The target is a colicin immunity protein / pyocin immunity protein from Gammaproteobacteria, possibly a single domain of it.

Target sequence: MSRDKLIKLILKIQGNEGTEEETDADIDLLVNSVLDPEAVDYIFHHEWTADFIADKIISYTPMVL

Starting antibody Fv, with heavy (HC) and light (LC) chains each numbered sequentially: VH: EVQLVESGGGLVQPGGSLRLSCAASGFTVSSYRMHWVRQAPGKGLEWVASIRLSEGSIYYADSVKGRFTISADTSKNTAYLQMNSLRAEDTAVYYCARGGDRKDLGGYRWFDYWGQGTLVTVSS VL: DIQMTQSPSSLSASVGDRVTITCRASQSNVYFVAWYQQKPGKAPKLLIYSNSYLQSGVPSRFSGSRSGTDFTLTISSLQPEDFATYYCQQYRSSSWTFGQGTKVEIK

Computed backbone of the complex, before any changes:
Amino acid sequence: MSRDKLIKLILKIQGNEGTEEETDADIDLLVNSVLDPEAVDYIFHHEWTADFIADKIISYTPMVL
Amino acid sequence: EVQLVESGGGLVQPGGSLRLSCAASGFTVSSYRMHWVRQAPGKGLEWVASIRLSEGSIYYADSVKGRFTISADTSKNTAYLQMNSLRAEDTAVYYCARGGDRKDLGGYRWFDYWGQGTLVTVSS
Amino acid sequence: DIQMTQSPSSLSASVGDRVTITCRASQSNVYFVAWYQQKPGKAPKLLIYSNSYLQSGVPSRFSGSRSGTDFTLTISSLQPEDFATYYCQQYRSSSWTFGQGTKVEIK
Repeated sequence: MSRDKLIKLILKIQGNEGTEEETDADIDLLVNSVLDPEAVDYIFHHEWTADFIADKIISYTPMVL
Repeated sequence: EVQLVESGGGLVQPGGSLRLSCAASGFTVSSYRMHWVRQAPGKGLEWVASIRLSEGSIYYADSVKGRFTISADTSKNTAYLQMNSLRAEDTAVYYCARGGDRKDLGGYRWFDYWGQGTLVTVSS
Repeated sequence: DIQMTQSPSSLSASVGDRVTITCRASQSNVYFVAWYQQKPGKAPKLLIYSNSYLQSGVPSRFSGSRSGTDFTLTISSLQPEDFATYYCQQYRSSSWTFGQGTKVEIK
């Protein structure tokens, strides 16, 4: 997922841009589209912008086994 | 100041009906998801029903589906729970609760304000 | 259906103790919980929403966290007014589900 698409998705989830059912679907899309297992926890951080959250998700490095 | 006041509880026989009311003040019921949550004596909390008028969205717990009907009247700023075919296991304190502000990042998932409850007793 | 299993069902602690209450979701697609406090004869009160955010007016000794399907409420220094029953609550698939509650008693 591109940075721009990720930012738009996060903004849509944070805001009133869809129905409650659409917001639930958007959260599922986020979870299934990114590697960071804590991405959903970031969405509601009131000090973080969508840009900051997107960059944090993109910079996530999975633990290598 | 946000307030929710339930009324309409009482004693009813099995198979009977009751209508509960939740008069809201300090906000508009059409702007929030409204809920009924019940608590049987000495038991935990059980979500019963919810309505969001602005989206035309209504949900029920499986335990009440087909017997209970949630509704709201924007002109009276009041939510309702019509309870039909009542059973002993429906005995509980019924709380009206407001879903949180949508702008609070998924606030519709929580119950940010509660009434003080109205007791429904279903007994022979 | 999604179940929330709370533990412990009850506990006793002294003023000043750190208290931890856990909810486990039955499914991995539960992402968010809220926590409520209920005192005898009173309606529940929202403490924490979206796992870790304090509702306005809630003391900072309350905190919440998520690890996978385990959700935790912590009271860092128990106060006499914290004697209550605590409930977790999840939302998924247009269904709101509570844990069975944890009664906290102060010694």

All structures and outcomes here come from computational prediction rather than measurement, and real binding may differ.

## Trial 1: HC R102I

HC R102I, in CDR-H3, is expected to make little difference. The arginine hydrogen-bonds to the backbone of target G18, whereas isoleucine uses its own backbone to bond to target N16 in the same loop. The arginine side chain appears dispensable, and the starting sequence remains the working design.

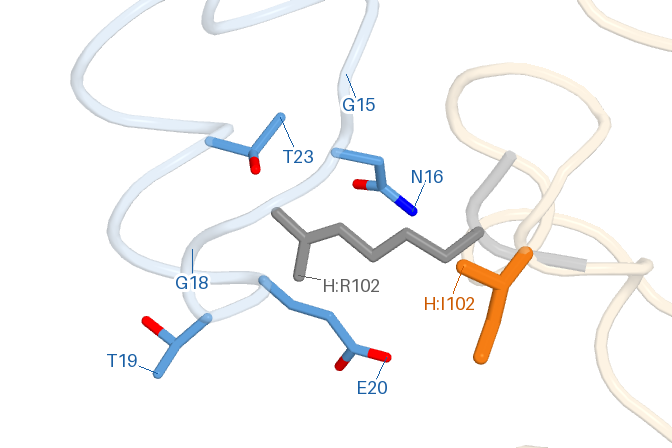
HC R102I near target N16, G18 and E20, with the old side chain gray, the new one orange and target residues blue. Only one of the repeated predictions is pictured each time, with dashes for its possible hydrogen bonds; the text follows the consensus of the predictions, so the two can differ.

## Trial 2: LC Y53W

With LC Y53W in CDR-L2, predicted binding is about the same. Tryptophan keeps tyrosine's packing and backbone hydrogen bond at target F44, but trades both contacts with target H45 for packing against H46. The larger ring offers no evident advantage and is not kept.

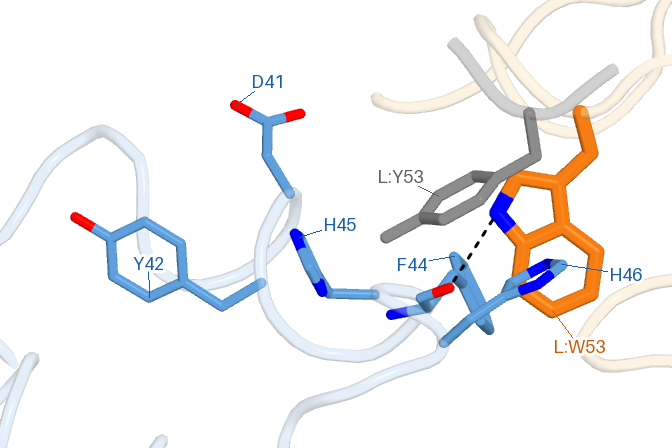
LC Y53W beside target F44, H45 and H46.

## Trial 3: HC R102I and Y108R

Pairing HC R102I with Y108R, both in CDR-H3, leaves the score level. HC Y108 lies against target E20 and T23 and hydrogen-bonds to D24. Arginine instead forms a salt bridge with target E20 and bonds to N16 and G18, while HC I102 only grazes that loop. HC R52 loses its own bridge to target E20, so gains and losses may cancel. Neither replacement is kept.

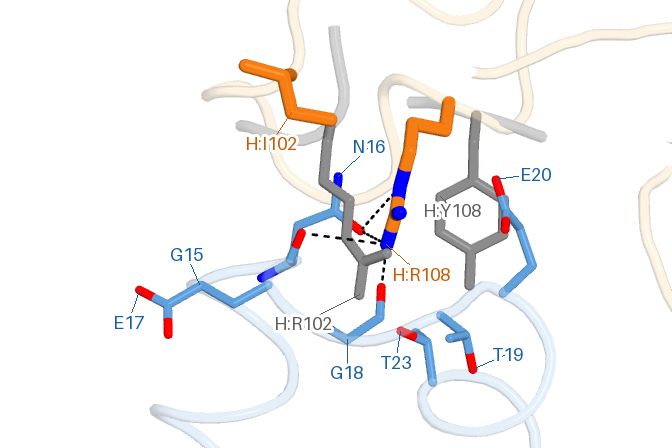
HC Y108R and R102I near target N16, G18, E20 and T23.

## Trial 4: HC Y108W and LC S94N

HC Y108W with LC S94N is expected neither to help nor to hurt, and both are set aside. Tryptophan still covers target E20 and T23 but lacks tyrosine's hydrogen bonds, suggesting that those bonds are not essential. LC position 94, in CDR-L3, only brushes target E21 with either side chain.

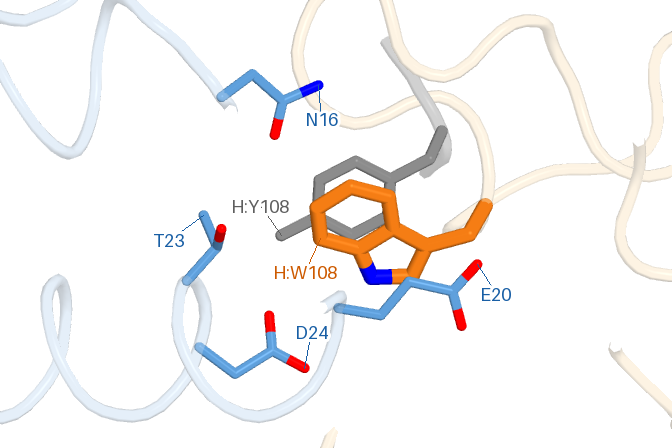
HC Y108W beside target E20, T23 and D24.

## Trial 5: HC E55S and LC Y31K

The variant with HC E55S (CDR-H2) and LC Y31K (CDR-L1) is expected to be a weaker binder and is dropped. HC E55 touches target T19 and E20, while LC Y31 rests on target I27, V31 and V40 and hydrogen-bonds to D28. Lysine may suit that greasy patch poorly, but the variant cannot be placed reliably, so its contacts and the cause are unknown.

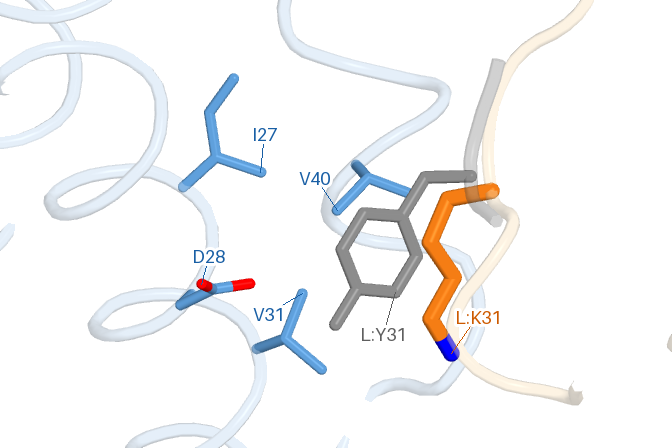
LC Y31K near target I27, D28, V31 and V40, with the variant laid onto the earlier design's pose.

## Trial 6: HC Y108F and LC Y53T

HC Y108F and LC Y53T together score about the same as the working design, which stands. Phenylalanine retains only the packing on target E20, and threonine gives up the contacts with target F44 and H45. Both positions seem tolerant, although a new hydrogen bond from LC S94 to target E21 may offset some loss.

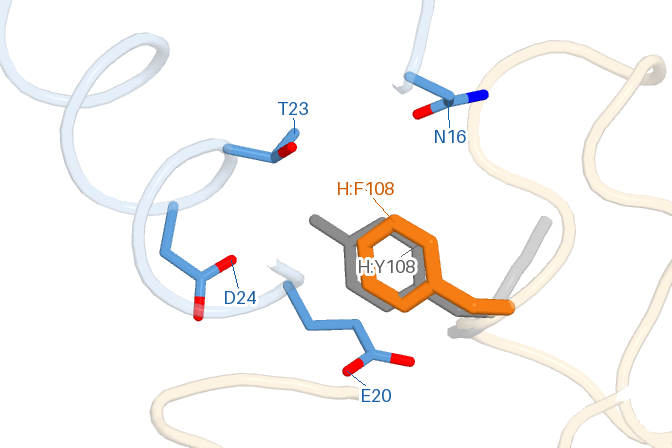
HC Y108F beside target E20, T23 and D24.

## Trial 7: HC D112E and LC Y91R

HC D112E with LC Y91R is expected to help. At LC position 91, in CDR-L3, a hydrogen bond and packing against target D24 give way to a salt bridge. HC position 112, in CDR-H3, makes no lasting target contact either way. A positive charge facing this acidic helix is the likelier cause, though neither replacement is tested alone. Both enter the working design.

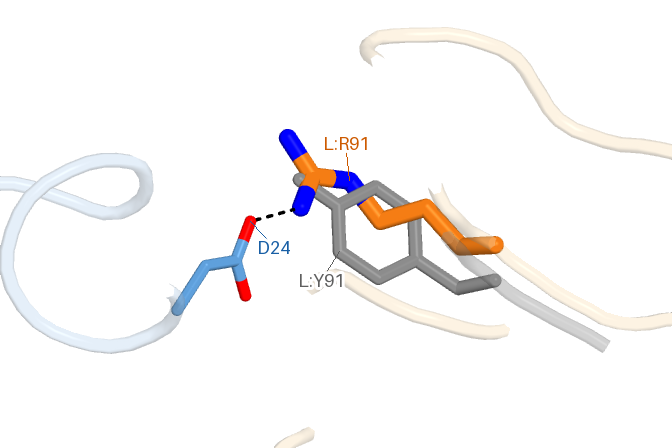
LC Y91R beside target D24.

## Trial 8: HC F111I

No real change is predicted for HC F111I. Neither side chain at this CDR-H3 position holds a contact with the target, and the working design stays as it is.

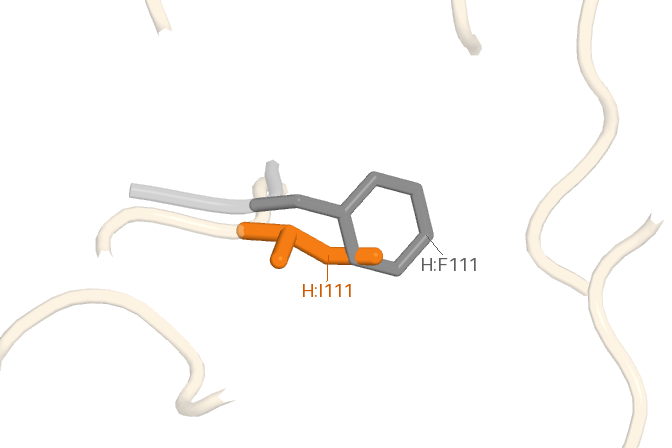
HC F111I, with no target residue close enough to be drawn.

## Trial 9: LC F32L

LC F32L, in CDR-L1, is expected to give a stronger binder and is carried forward. Leucine keeps phenylalanine's packing against target V40 and F44 but no longer reaches I27. Meanwhile HC L105 gains packing on target I13 and N16, and the HC K103 backbone bonds to target N16. The smaller side chain may let CDR-H3 settle more closely.

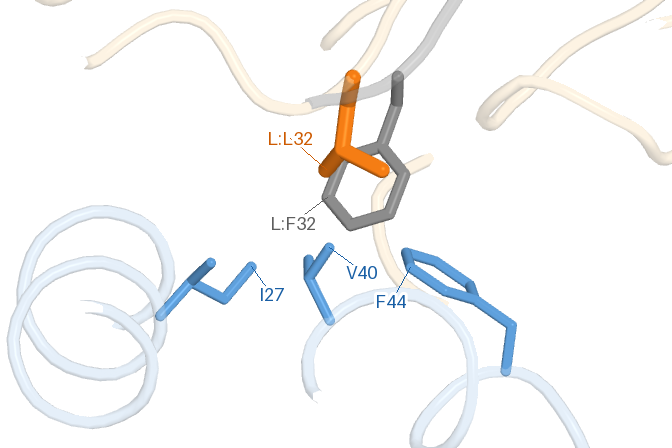
LC F32L among target I27, V40 and F44.

## Trial 10: HC S54D, G106A and F111I

The combination of HC S54D, G106A and F111I is superior by the score and becomes the working design. In CDR-H3, alanine's methyl group packs against target F44, where glycine had no steady contact, and HC Y108 gains a bond to the backbone of target D24. HC positions 54 (CDR-H2) and 111 still make no stable contact. The added packing is a plausible explanation, but the credit cannot be separated.

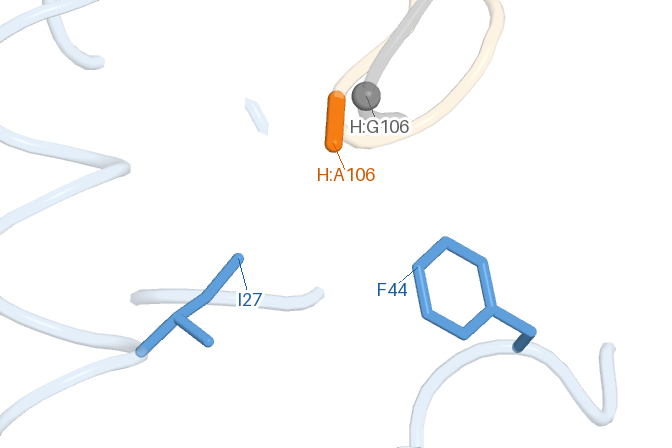
HC G106A near target I27 and F44.

## Trial 11: HC R109Q and LC Y31E

HC R109Q with LC Y31E is expected to hurt and is not kept. Glutamine loses the CDR-H3 salt bridge to target D24. Glutamate still touches target V31 and V40 but loses I27 and the bond to D28. LC R91 also loses a bridge it had acquired to target E20. Both replacements make the binder more negative against an acidic surface, which probably contributes.

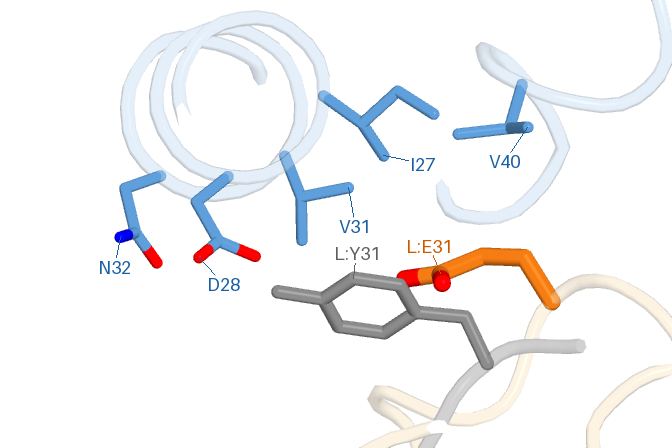
LC Y31E near target I27, D28, V31 and V40.

## Trial 12: HC R52L, HC L105Y and LC Y31P

With HC R52L, HC L105Y and LC Y31P, the design is expected to be a much weaker binder and is discarded. Leucine in CDR-H2 touches target E20 but cannot form arginine's salt bridge. HC Y105 keeps most of leucine's packing, trading target I13 for Q14, and bonds to the backbone of target I43. Proline loses target I27 and D28 and may distort CDR-L1. Any of the three could contribute.

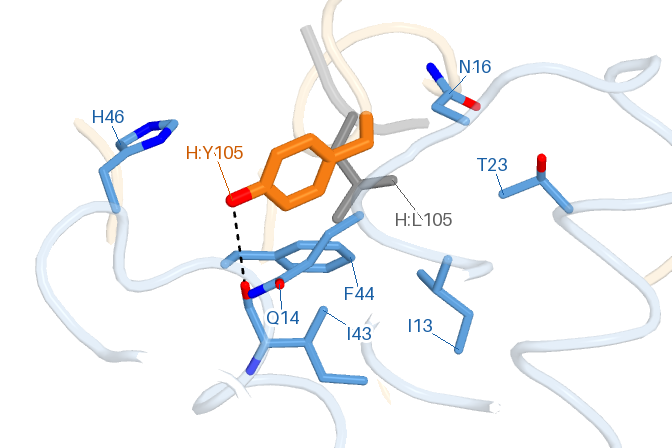
HC L105Y near target I13, Q14, N16, I43 and F44.

## Trial 13: HC L105R and LC L32P

HC L105R plus LC L32P is inferior by the score, so the working design holds. The binder shifts on the target. Arginine keeps target F44 and reaches Q14 and the W48 backbone, but loses I13, N16 and I43. Proline exchanges target V40 for D41 while still touching F44. Reduced hydrophobic packing is a likely cost.

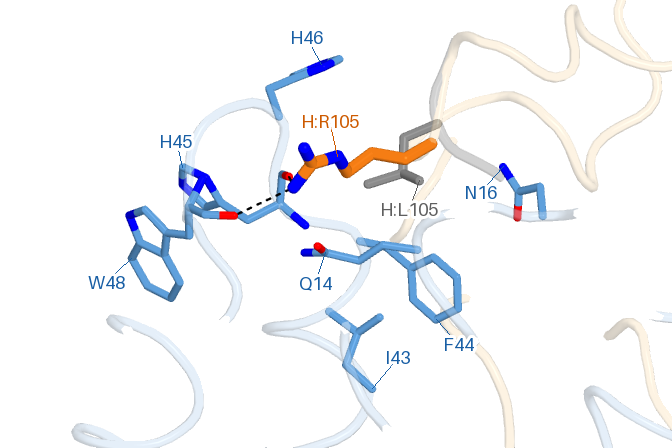
HC L105R near target Q14, I43, F44 and W48, with the old binder laid onto the new pose.

## Trial 14: HC R102G, LC Y31I and LC R92I

Together, HC R102G, LC Y31I and LC R92I are expected to hurt considerably, and none is kept. Glycine loses the backbone bond to target N16. LC I31 covers target V31 and V40 but not I27. Target D28 loses both its hydrogen bond from LC Y31 and its salt bridge from LC R92 in CDR-L3, and stripping a carboxylate of both partners may explain much of the drop.

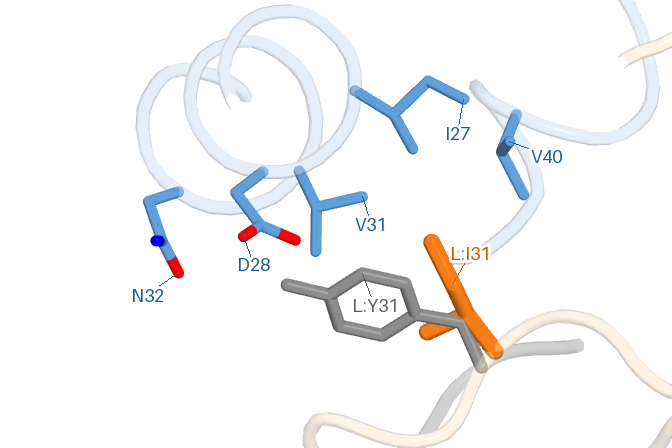
LC Y31I near target I27, D28, V31 and V40.

## Trial 15: HC R33K, LC Y31W and LC Y53L

The variant carrying HC R33K, LC Y31W and LC Y53L is far inferior by the score and is dropped. Each new residue keeps its predecessor's contacts: HC K33 (CDR-H1) with target E20, LC W31 with target I27, D28, V31 and V40, and LC L53 with target F44. These contacts do not explain the result. However, the pose shifts, and HC R52 loses its salt bridge and HC E55 its backbone bond to target E20, which may matter more.

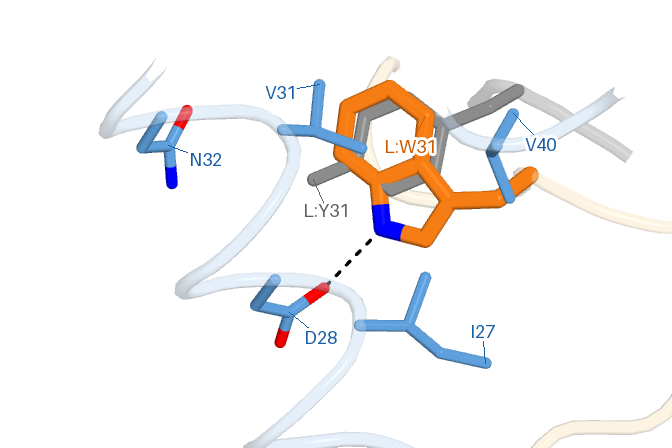
LC Y31W near target I27, D28, V31 and V40.

## The resulting design

The best design is the one from trial 10, carrying HC S54D, G106A, F111I and D112E with LC F32L and Y91R. It is expected to be a much stronger binder than the start, with moderate confidence in the modelled interface.

Final sequence: VH: EVQLVESGGGLVQPGGSLRLSCAASGFTVSSYRMHWVRQAPGKGLEWVASIRLDEGSIYYADSVKGRFTISADTSKNTAYLQMNSLRAEDTAVYYCARGGDRKDLAGYRWIEYWGQGTLVTVSS VL: DIQMTQSPSSLSASVGDRVTITCRASQSNVYLVAWYQQKPGKAPKLLIYSNSYLQSGVPSRFSGSRSGTDFTLTISSLQPEDFATYYCQQRRSSSWTFGQGTKVEIK

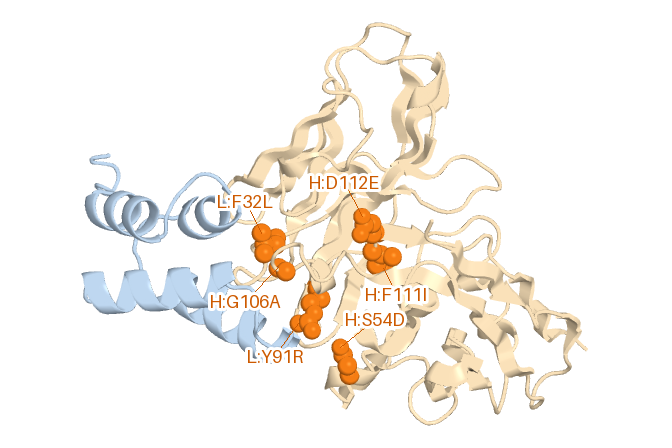
The final complex, with the target pale blue, the binder pale orange and side chains that differ from the start as orange spheres.

## What the target wants

The predictions favor positive charge along the target's acidic helix. HC R33 and R52 pair with target E20, HC R109 with target D24, LC R91 with both, and LC R92 with target D28. Every trial replacing one of these arginines fares worse, though always with other replacements present.

They also favor compact nonpolar side chains around target F44: LC L32, which also covers target V40, HC A106, and HC L105, which also reaches target I13 and I43. Only the leucine at LC 32 is shown to help by itself.

Tyrosine is the safest choice at LC 31, where it covers target I27, V31 and V40 while bonding to D28. All five alternatives occur in inferior variants, though none is tested alone. HC 102, HC 108 and LC 53 tolerate some substitution without predicted gain.

On this evidence, avoid removing the partners of the target's carboxylates, putting charged residues on its hydrophobic patches, or placing proline at LC 31 or 32.